Engineer: The target is a glutaredoxin domain-containing protein from Hanseniaspora: MAITLEAARKEVTQILKNHKFVQLSASWCPDCVYTKNIFQKHGVYDKFYFFEIGNYNRGTKDFDNYYLAFQEAAKKKNLPLIFADGKFIGTEHTIHDWENKGTLEKEFKNLGLL

The starting antibody Fv, numbered sequentially along its heavy (H:) and light (L:) chains, is: VH: QVQLVQSGAEVKKPGSSVKVSCKASGGTLYLYGISWVRQAPGQGLEWMGSIIPFIGKINYAQKFQGRVTITADESTSTAYMELSSLRSEDTAVYYCARQKFFGFDHWGQGTLVTVSS VL: DIQMTQSPSSVSASVGDRVTITCRASQGTSDFLNWYQQKPGKAPKLLIYAADDLESGVPSRFSGSGSGTDFTLTISSLQPEDFATYYCQQAYTQVTFGQGTKVEIK

This is the structural model for those sequences.
């Protein structure tokens, strides 16, 4: 049975409550791989809960309903979506911006990742 | 900055094959998908297929299944599209494009393939 | 395959006009819908992704809206450089493009 949107919303709410740092992620998504590589490089990867939406096939209700639930929580349409303390903090563009400005470790410290 | 540079224009006879190359410079092909999109003269865009080298996934549009082969050589950062059994209606500009989750953010300059008897 | 139908096929408009282009999918695409601009002799350029998100470097006069099956690209005040053909594209299941809409500036 495919998950309902209501059940996906409840699950996403619980995930965001139970984990300080969350990324909506897929293993086939290059932008998700980029952010994971940055997290590994800076020693913060293990602090994240990664919700692997790639476990569900695109075009199915399971995929759609988990994606919609995370999209609602972020108020943003993207993959990845990055959360801290239950709040949306950015996408891969955010991480790129910090890397380009040389402010990655400052921002990770501000978030409590470092 | 990523640039996609394609091989030059080709003139082919019906029944033959063409292989178009797409080289990425200033970045990597490995993590990003490459799609092939064609455009016949005065016509719209038509997706042919894609490859994601990192996971080895290849997808072909139904229309081209059996005639198109898409490959990548990661050591040279080059993707290839080969179209066989060419017909006059295959005359088109062939583009490669880098695929992200939500679209094609970088495009090659295009390769004109003319199929004439 | 999801069929994408654009309308109108072409539009002739003056500088400063508001131009609206619609795209209809034969079945739902969620928000996996992109818009491209193509000028003669050039490769397409991504304008809008995920139905309504503006690609970096694209002027704010371009906007997208819609979800599911019905999508709209709007140019709020047409400029001379906006003479081009516009394509919608779904990526929900594989990839398909609309047939294009040519915007001509009088």
């Amino acid at each position: 049975m495919a998950i309902t949107l209501e059940a996906a919303r409840k699950e996403v709410t619980q995930i965001l409550k139970n984990h300080k740092f969350v990324q909506l992620s897929a293993s086939w998504c290059p932008d998700c791989v980029y952010t994971k590589n940055i997290f590994q490089k800076h020693g913060v990867y293990d602090k994240f809960y990664f919700f692997e939406i790639g476990n569900y096939n695109r075009g199915t209700k399971d995929f759609d309903n988990y994606y919609l639930a995370f999209q609602e929580a972020a108020k943003k349409k993207n993959l990845p979506l990055i959360f801290a303390d239950g709040k949306f903090i950015g996408t891969e563009h955010t991480i790129h911006d910090w890397e380009n400005k040389g402010t990655l470790e400052k921002e990770f410290k501000n978030l409590g990742l470092l | 900055q990523v640039q996609l540079v394609q091989s030059g224009a080709e003139v082919k006879k019906p029944g033959s094959s063409v292989k178009v190359s797409c080289k990425a410079s200033g970045g990597t092909l490995y993590l990003y998908g490459i799609s092939w999109v064609r455009q016949a003269p005065g016509q719209g865009l038509e997706w042919m297929g894609s490859i994601i080298p990192f996971i080895g996934k290849i997808n072909y549009a139904q229309k081209f299944q059996g005639r198109v082969t898409i490959t990548a050589d990661e050591s040279t950062s080059t993707a290839y599209m080969e179209l066989s059994s060419l017909r006059s209606e295959d005359t088109a500009v062939y583009y490669c494009a880098r695929q992200k989750f939500f679209g094609f953010d970088h495009w090659g300059q295009g390769t004109l393939v003319t199929v004439s008897s | 395959d999801i069929q994408m139908t654009q309308s109108p096929s072409s539009v002739s408009a003056s500088v400063g006009d508001r131009v609206t282009i619609t795209c209809r999918a034969s079945q739902g695409t969620s928000d996996f819908l992109n818009w491209y601009q193509q000028k003669p002799g050039k490769a397409p350029k991504l304008l809008i992704y995920a139905a309504d998100d503006l690609e970096s470097g694209v002027p704010s006069r371009f906007s997208g809206s819609g979800s599911g099956t019905d999508f709209t690209l709007t140019i709020s005040s047409l400029q001379p450089e906006d003479f081009a053909t516009y394509y919608c594209q779904q990526a929900y299941t594989q990839v398909t493009f609309g047939q294009g809409t040519k915007v001509e500036i009088k």

Analyst: Every structure and binding effect here comes from a prediction model, not a laboratory measurement.

Engineer: In the first round, are L:D31P and L:D52R together predicted to make a weaker binder?

Analyst: Yes, weaker than the starting design, which remains the reference. L:Asp31 rests against target Lys77, and L:Asp52 forms a salt bridge with it. The mutant cannot be placed reliably. Arginine facing lysine plausibly turns attraction into repulsion, but the proline may contribute too.

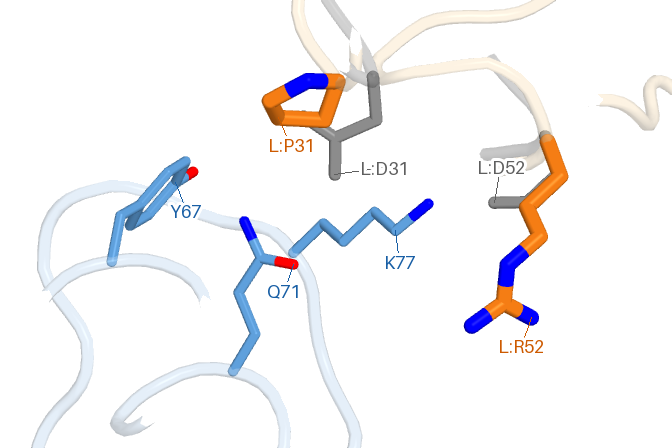
L:D31P and L:D52R near target Tyr67, Gln71 and Lys77, with old side chains gray, new ones orange and target residues blue. Each close-up shows one of several predicted models, with close polar atoms joined by dashes; some don't hold up in repeat predictions, and the text doesn't count them.

Engineer: Should L:D31R alone be considered a gain-of-binding variant?

Analyst: No, it is predicted to lose binding. The model again finds no dependable arrangement, so I can only infer that a long, positive side chain in CDR-L1 sits poorly beside target Lys77.

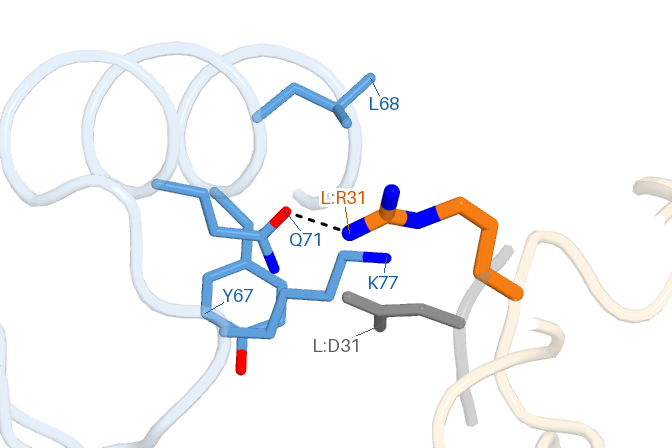
L:D31R with target Tyr67, Leu68, Gln71 and Lys77.

Engineer: What is the expected affinity change for L:D53F?

Analyst: A decrease. L:Asp53, in CDR-L2, only grazes target Lys76 and Lys77, and the mutant's placement is uncertain. The acid may complement those lysines even without close contact, which phenylalanine cannot do electrostatically.

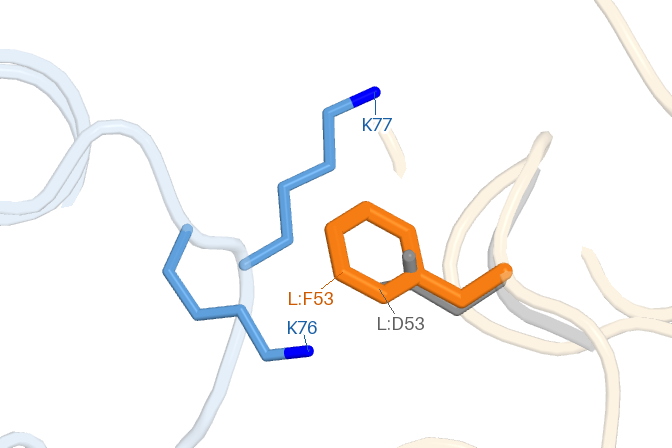
L:D53F beside target Lys76 and Lys77.

Engineer: True or false: H:G33F is predicted to bind less tightly than the reference.

Analyst: False; it is predicted to bind far more tightly, and becomes the reference. The glycine in CDR-H1 has no lasting contact, and the new ring just brushes target Pro30. Elsewhere, H:Phe101 gains target Phe63 while H:Phe102 loses target Asn78. So light a touch hardly explains the gain; the ring may help by supporting the neighboring CDR-H3.

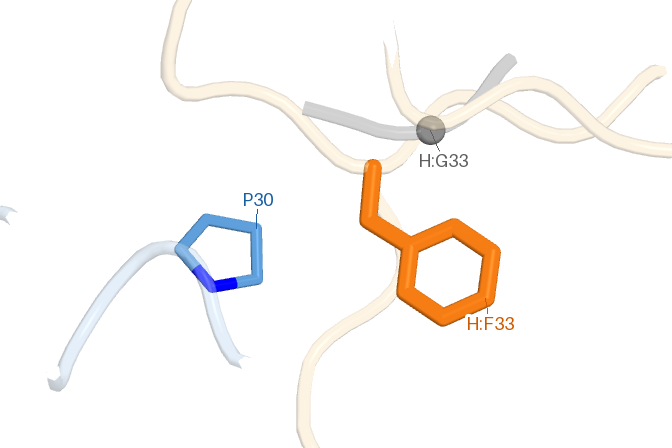
H:G33F near target Pro30.

Engineer: Does H:I52N weaken predicted binding?

Analyst: Yes, greatly. H:Ile52, in CDR-H2, lightly touches target Trp28, and with asparagine no trustworthy complex emerges. Perhaps the isoleucine maintains a nonpolar surface around that tryptophan, which a polar amide would disrupt.

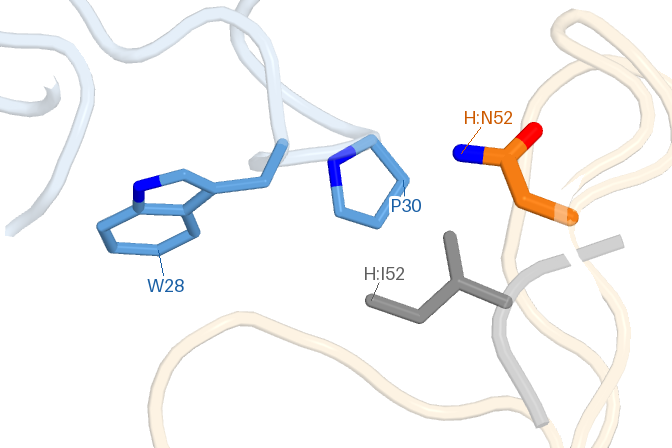
H:I52N near target Trp28 and Pro30.

Engineer: Does combining H:F101L with L:A91E count as a gain of binding?

Analyst: No, the prediction is a loss. H:Phe101 nestles among target Trp28, Arg58, Phe63, Tyr67 and Leu79. Leucine keeps the backbone hydrogen bond to Arg58 but stops packing against it and Trp28. L:Glu91 trades the alanine's backbone hydrogen bond to Arg58 for a salt bridge. L:Phe32 gains target Phe63, while H:Phe102 loses target Lys77. The smaller side chain may underfill the pocket, though I cannot separate the mutations.

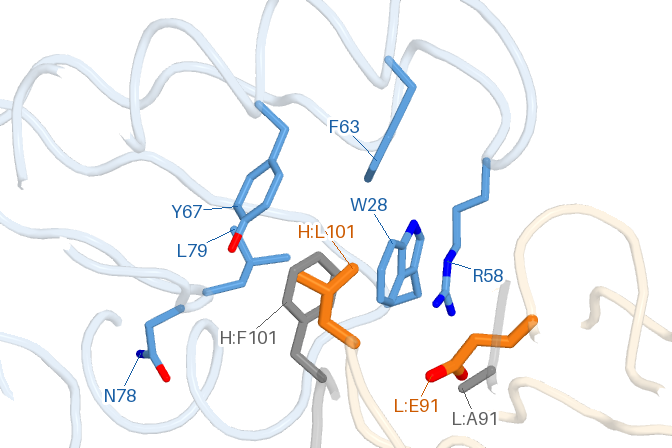
H:F101L and L:A91E among target Trp28, Arg58, Phe63, Tyr67, Asn78 and Leu79.

Engineer: How is affinity expected to change with L:Y49H?

Analyst: It falls. This framework tyrosine skims target Lys76 and Lys77, whereas histidine reaches only Lys77. The larger ring may suit the lysines better, though such faint contacts are thin evidence.

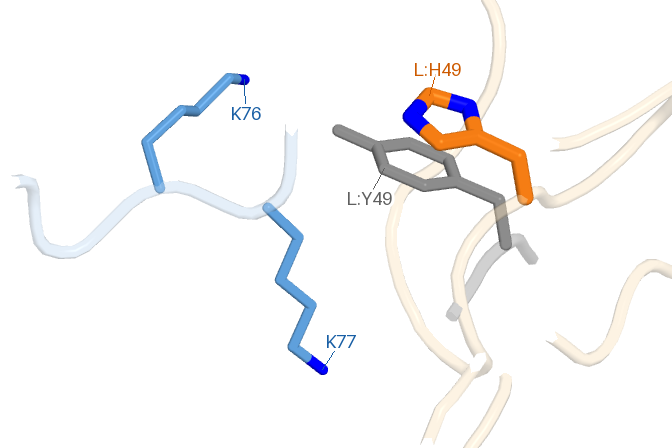
L:Y49H beside target Lys76 and Lys77.

Engineer: True or false: L:A91S binds less tightly than the reference in the model.

Analyst: False; modelled binding is tighter, and the serine is carried forward. This CDR-L3 position keeps its backbone hydrogen bond to target Arg58, and H:Phe54 gains contact with target Cys29. A small hydroxyl seems to fit here, but the local contacts do not explain the improvement.

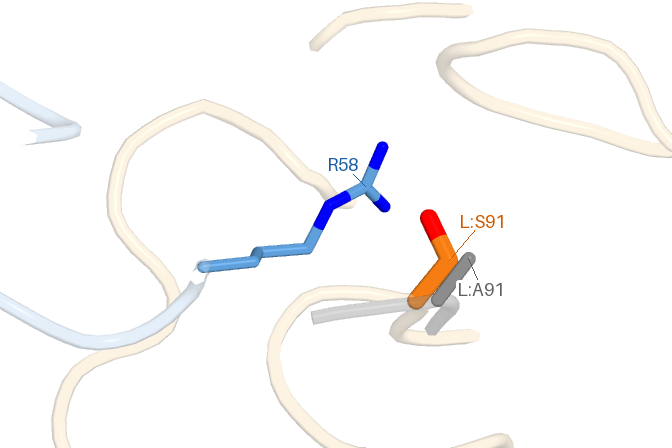
L:A91S next to target Arg58.

Engineer: Can you tell me whether H:F102L makes a weaker binder?

Analyst: It does, by prediction. H:Phe102 lies against target Tyr67 and Lys77; leucine retains only Lys77. L:Phe32 shifts from target Arg58 to Phe63 and Tyr67, H:Phe101 loses its hydrogen bond to Arg58, and H:Phe54 leaves target Cys29. The ring appears to span a gap that leucine cannot, keeping its neighbors in position.

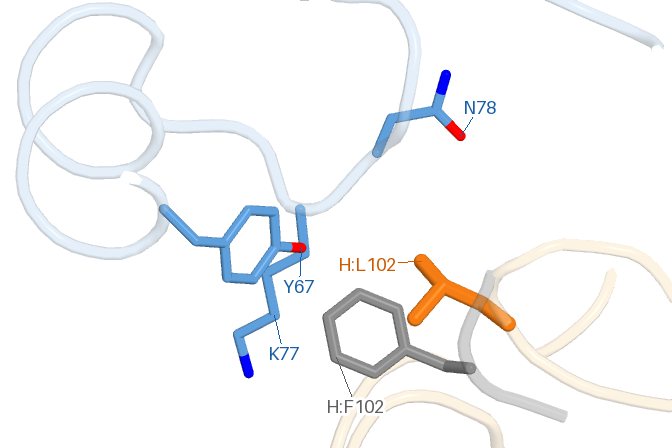
H:F102L with target Tyr67, Lys77 and Asn78.

Engineer: Is L:F32K a gain-of-binding variant?

Analyst: No, predicted binding drops sharply. L:Phe32 leans on target Arg58, and the lysine variant has no reliable placement. An aromatic face suits arginine's flat, positive group, whereas lysine would probably repel it.

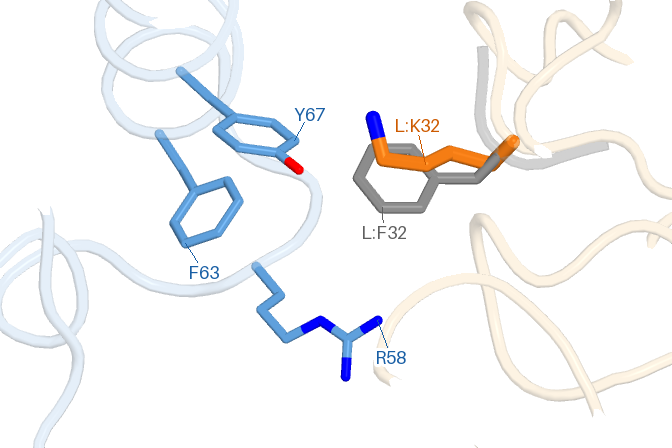
L:F32K near target Arg58, Phe63 and Tyr67.

Engineer: What affinity change is expected from H:K100H?

Analyst: A large decrease. H:Lys100, in CDR-H3, forms salt bridges with target Asp31 and Glu92. Histidine, shorter and mostly neutral, offers them only hydrogen bonds. H:Leu31 also loses target Val33, and H:Phe54 loses target Trp28 and Cys29. The light chain gains contacts with target Phe63, Asp64 and Tyr67, but these apparently cannot replace the charge pairing.

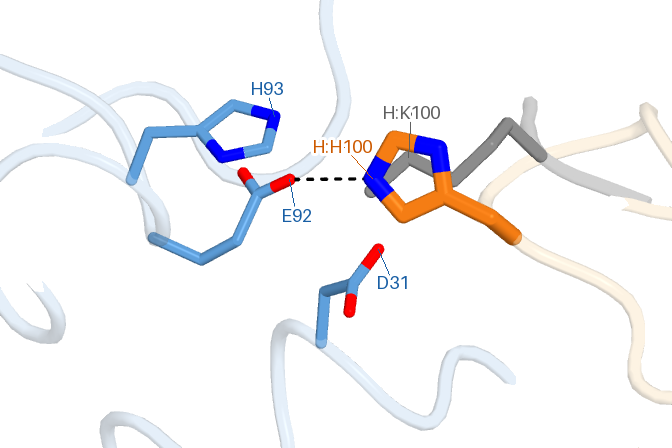
H:K100H facing target Asp31, Glu92 and His93.

Engineer: True or false: H:Y32M with L:D31G is predicted to bind less tightly than the reference.

Analyst: False; the pair is predicted to bind more tightly and joins the reference. Methionine brushes target Pro30 much as tyrosine does, while glycine gives up the aspartate's faint contacts with target Gln71 and Lys77. L:Ser30 gains a hydrogen bond to target Asp64, and L:Tyr92 settles against target Arg58. Glycine might allow CDR-L1 an adjustment that proline and arginine do not, but neither mutation can be credited alone.

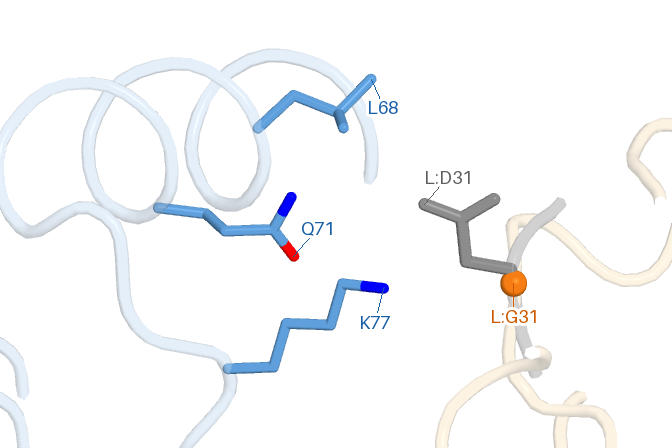
L:D31G near target Leu68, Gln71 and Lys77.

Engineer: Would H:F102L together with L:T29I make a weaker binder?

Analyst: Yes, the computed binding is weaker. Leucine again keeps target Lys77 and loses Tyr67, which L:Phe32 picks up. Both L:Phe32 and L:Tyr92 come away from target Arg58. Neither threonine nor isoleucine at L:29 engages the target steadily, so the earlier round makes leucine the likelier cause.

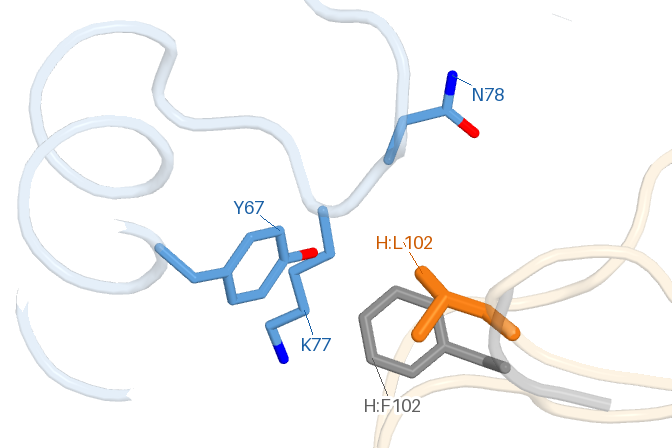
H:F102L with target Tyr67, Lys77 and Asn78.

Engineer: Should H:F104I be considered a gain of binding?

Analyst: No, it loses binding in the model. Neither side chain maintains contact with the target, so the interface offers no explanation. The phenylalanine may brace the base of CDR-H3.

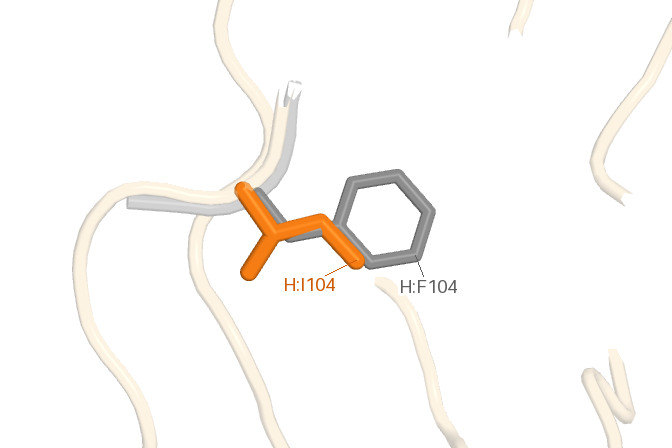
H:F104I, with no target residue close enough to show.

Engineer: What is the expected affinity change for L:F32R?

Analyst: A steep decrease. The ring's packing against target Arg58 and Phe63 gives way to a positive charge close to Arg58, and L:Tyr92 stops packing against target Arg58 and Asp64. As with lysine, lost aromatic contact and charge repulsion probably act together.

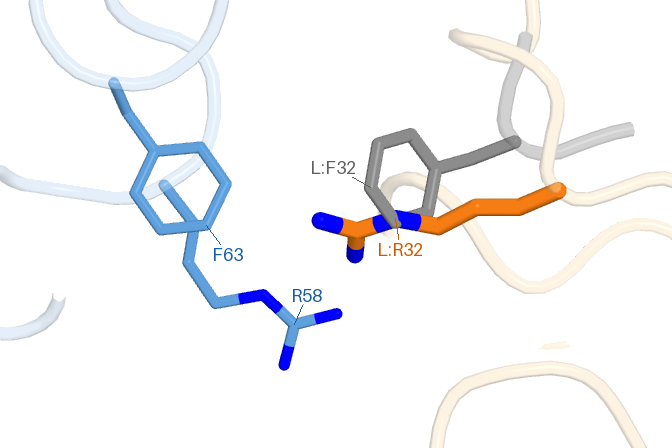
L:F32R beside target Arg58 and Phe63.

Engineer: True or false: H:K100E binds less tightly than the reference.

Analyst: True, far less tightly by prediction. The salt bridges to target Asp31 and Glu92 disappear, and glutamate finds no stable partner. H:Phe101 also loses target Phe63, and L:Tyr92 loses its packing against target Asp64. Taken with histidine, this suggests the acidic patch needs a full positive charge.

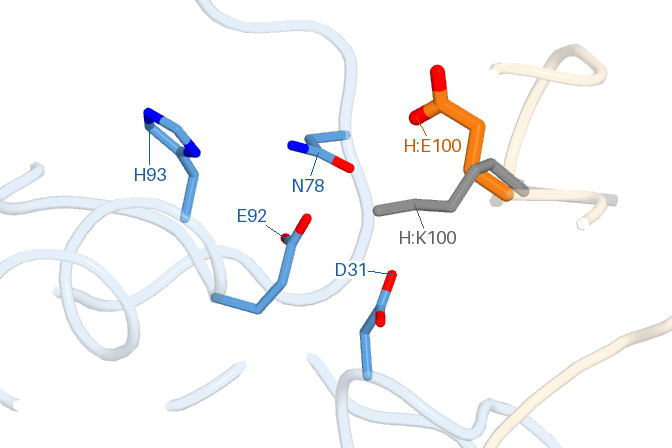
H:K100E near target Asp31, Asn78, Glu92 and His93.

Engineer: Do L:S30K and L:T93S together weaken binding?

Analyst: Yes, the predicted loss is large. L:Ser30 hydrogen-bonds to target Asp64, which lysine merely grazes despite its opposite charge. L:Ser93 loses the threonine's slight contact with target Gly59, and H:Phe101 stops packing against target Arg58. Lysine may be too long for the spot, although either mutation could contribute.

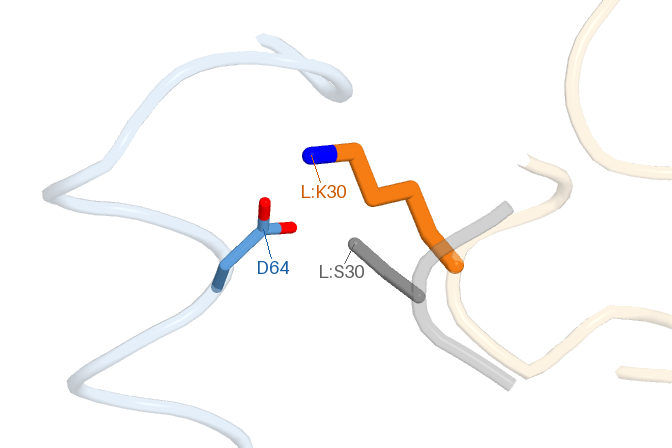
L:S30K beside target Asp64.

Engineer: Which design comes out best overall?

Analyst: The one carrying H:Y32M, H:G33F, L:D31G and L:A91S. It is predicted to bind far better than the start, with a confidently modelled interface.

Its sequence is: VH: QVQLVQSGAEVKKPGSSVKVSCKASGGTLYLMFISWVRQAPGQGLEWMGSIIPFIGKINYAQKFQGRVTITADESTSTAYMELSSLRSEDTAVYYCARQKFFGFDHWGQGTLVTVSS VL: DIQMTQSPSSVSASVGDRVTITCRASQGTSGFLNWYQQKPGKAPKLLIYAADDLESGVPSRFSGSGSGTDFTLTISSLQPEDFATYYCQQSYTQVTFGQGTKVEIK

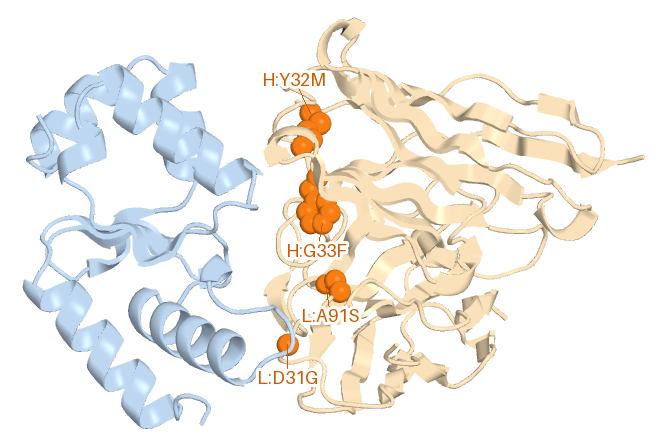
The final complex, with the target pale blue, the binder pale orange and side chains changed from the start as orange spheres.

Engineer: What does this target want from a binder?

Analyst: The predictions favor a lysine at H:100 bridging target Asp31 and Glu92, followed by aromatic rings: H:Phe101 among target Trp28, Arg58, Phe63, Tyr67 and Leu79, and H:Phe102 across target Tyr67 and Lys77. Nonpolar H:Leu31, H:Phe54 and H:Ile55 cover the target stretch from Ser27 to Val33. Nearby, phenylalanine is favored at H:33 and isoleucine at H:52, despite little direct contact.

On the light chain, the favored design surrounds target Arg58 with aromatic L:Phe32 and L:Tyr92 and the backbone of small L:Ser91. L:Ser30 and L:Tyr92 hydrogen-bond to target Asp64, while L:Ala50 and acidic L:Asp52 hold target Lys77.

The predictions disfavor positive charges facing target Arg58 or Lys77, removing the charge at H:100, and swapping CDR-H3 rings for aliphatic side chains. They also caution against treating peripheral residues such as L:Tyr49, L:Asp53 and H:Phe104 as free to change.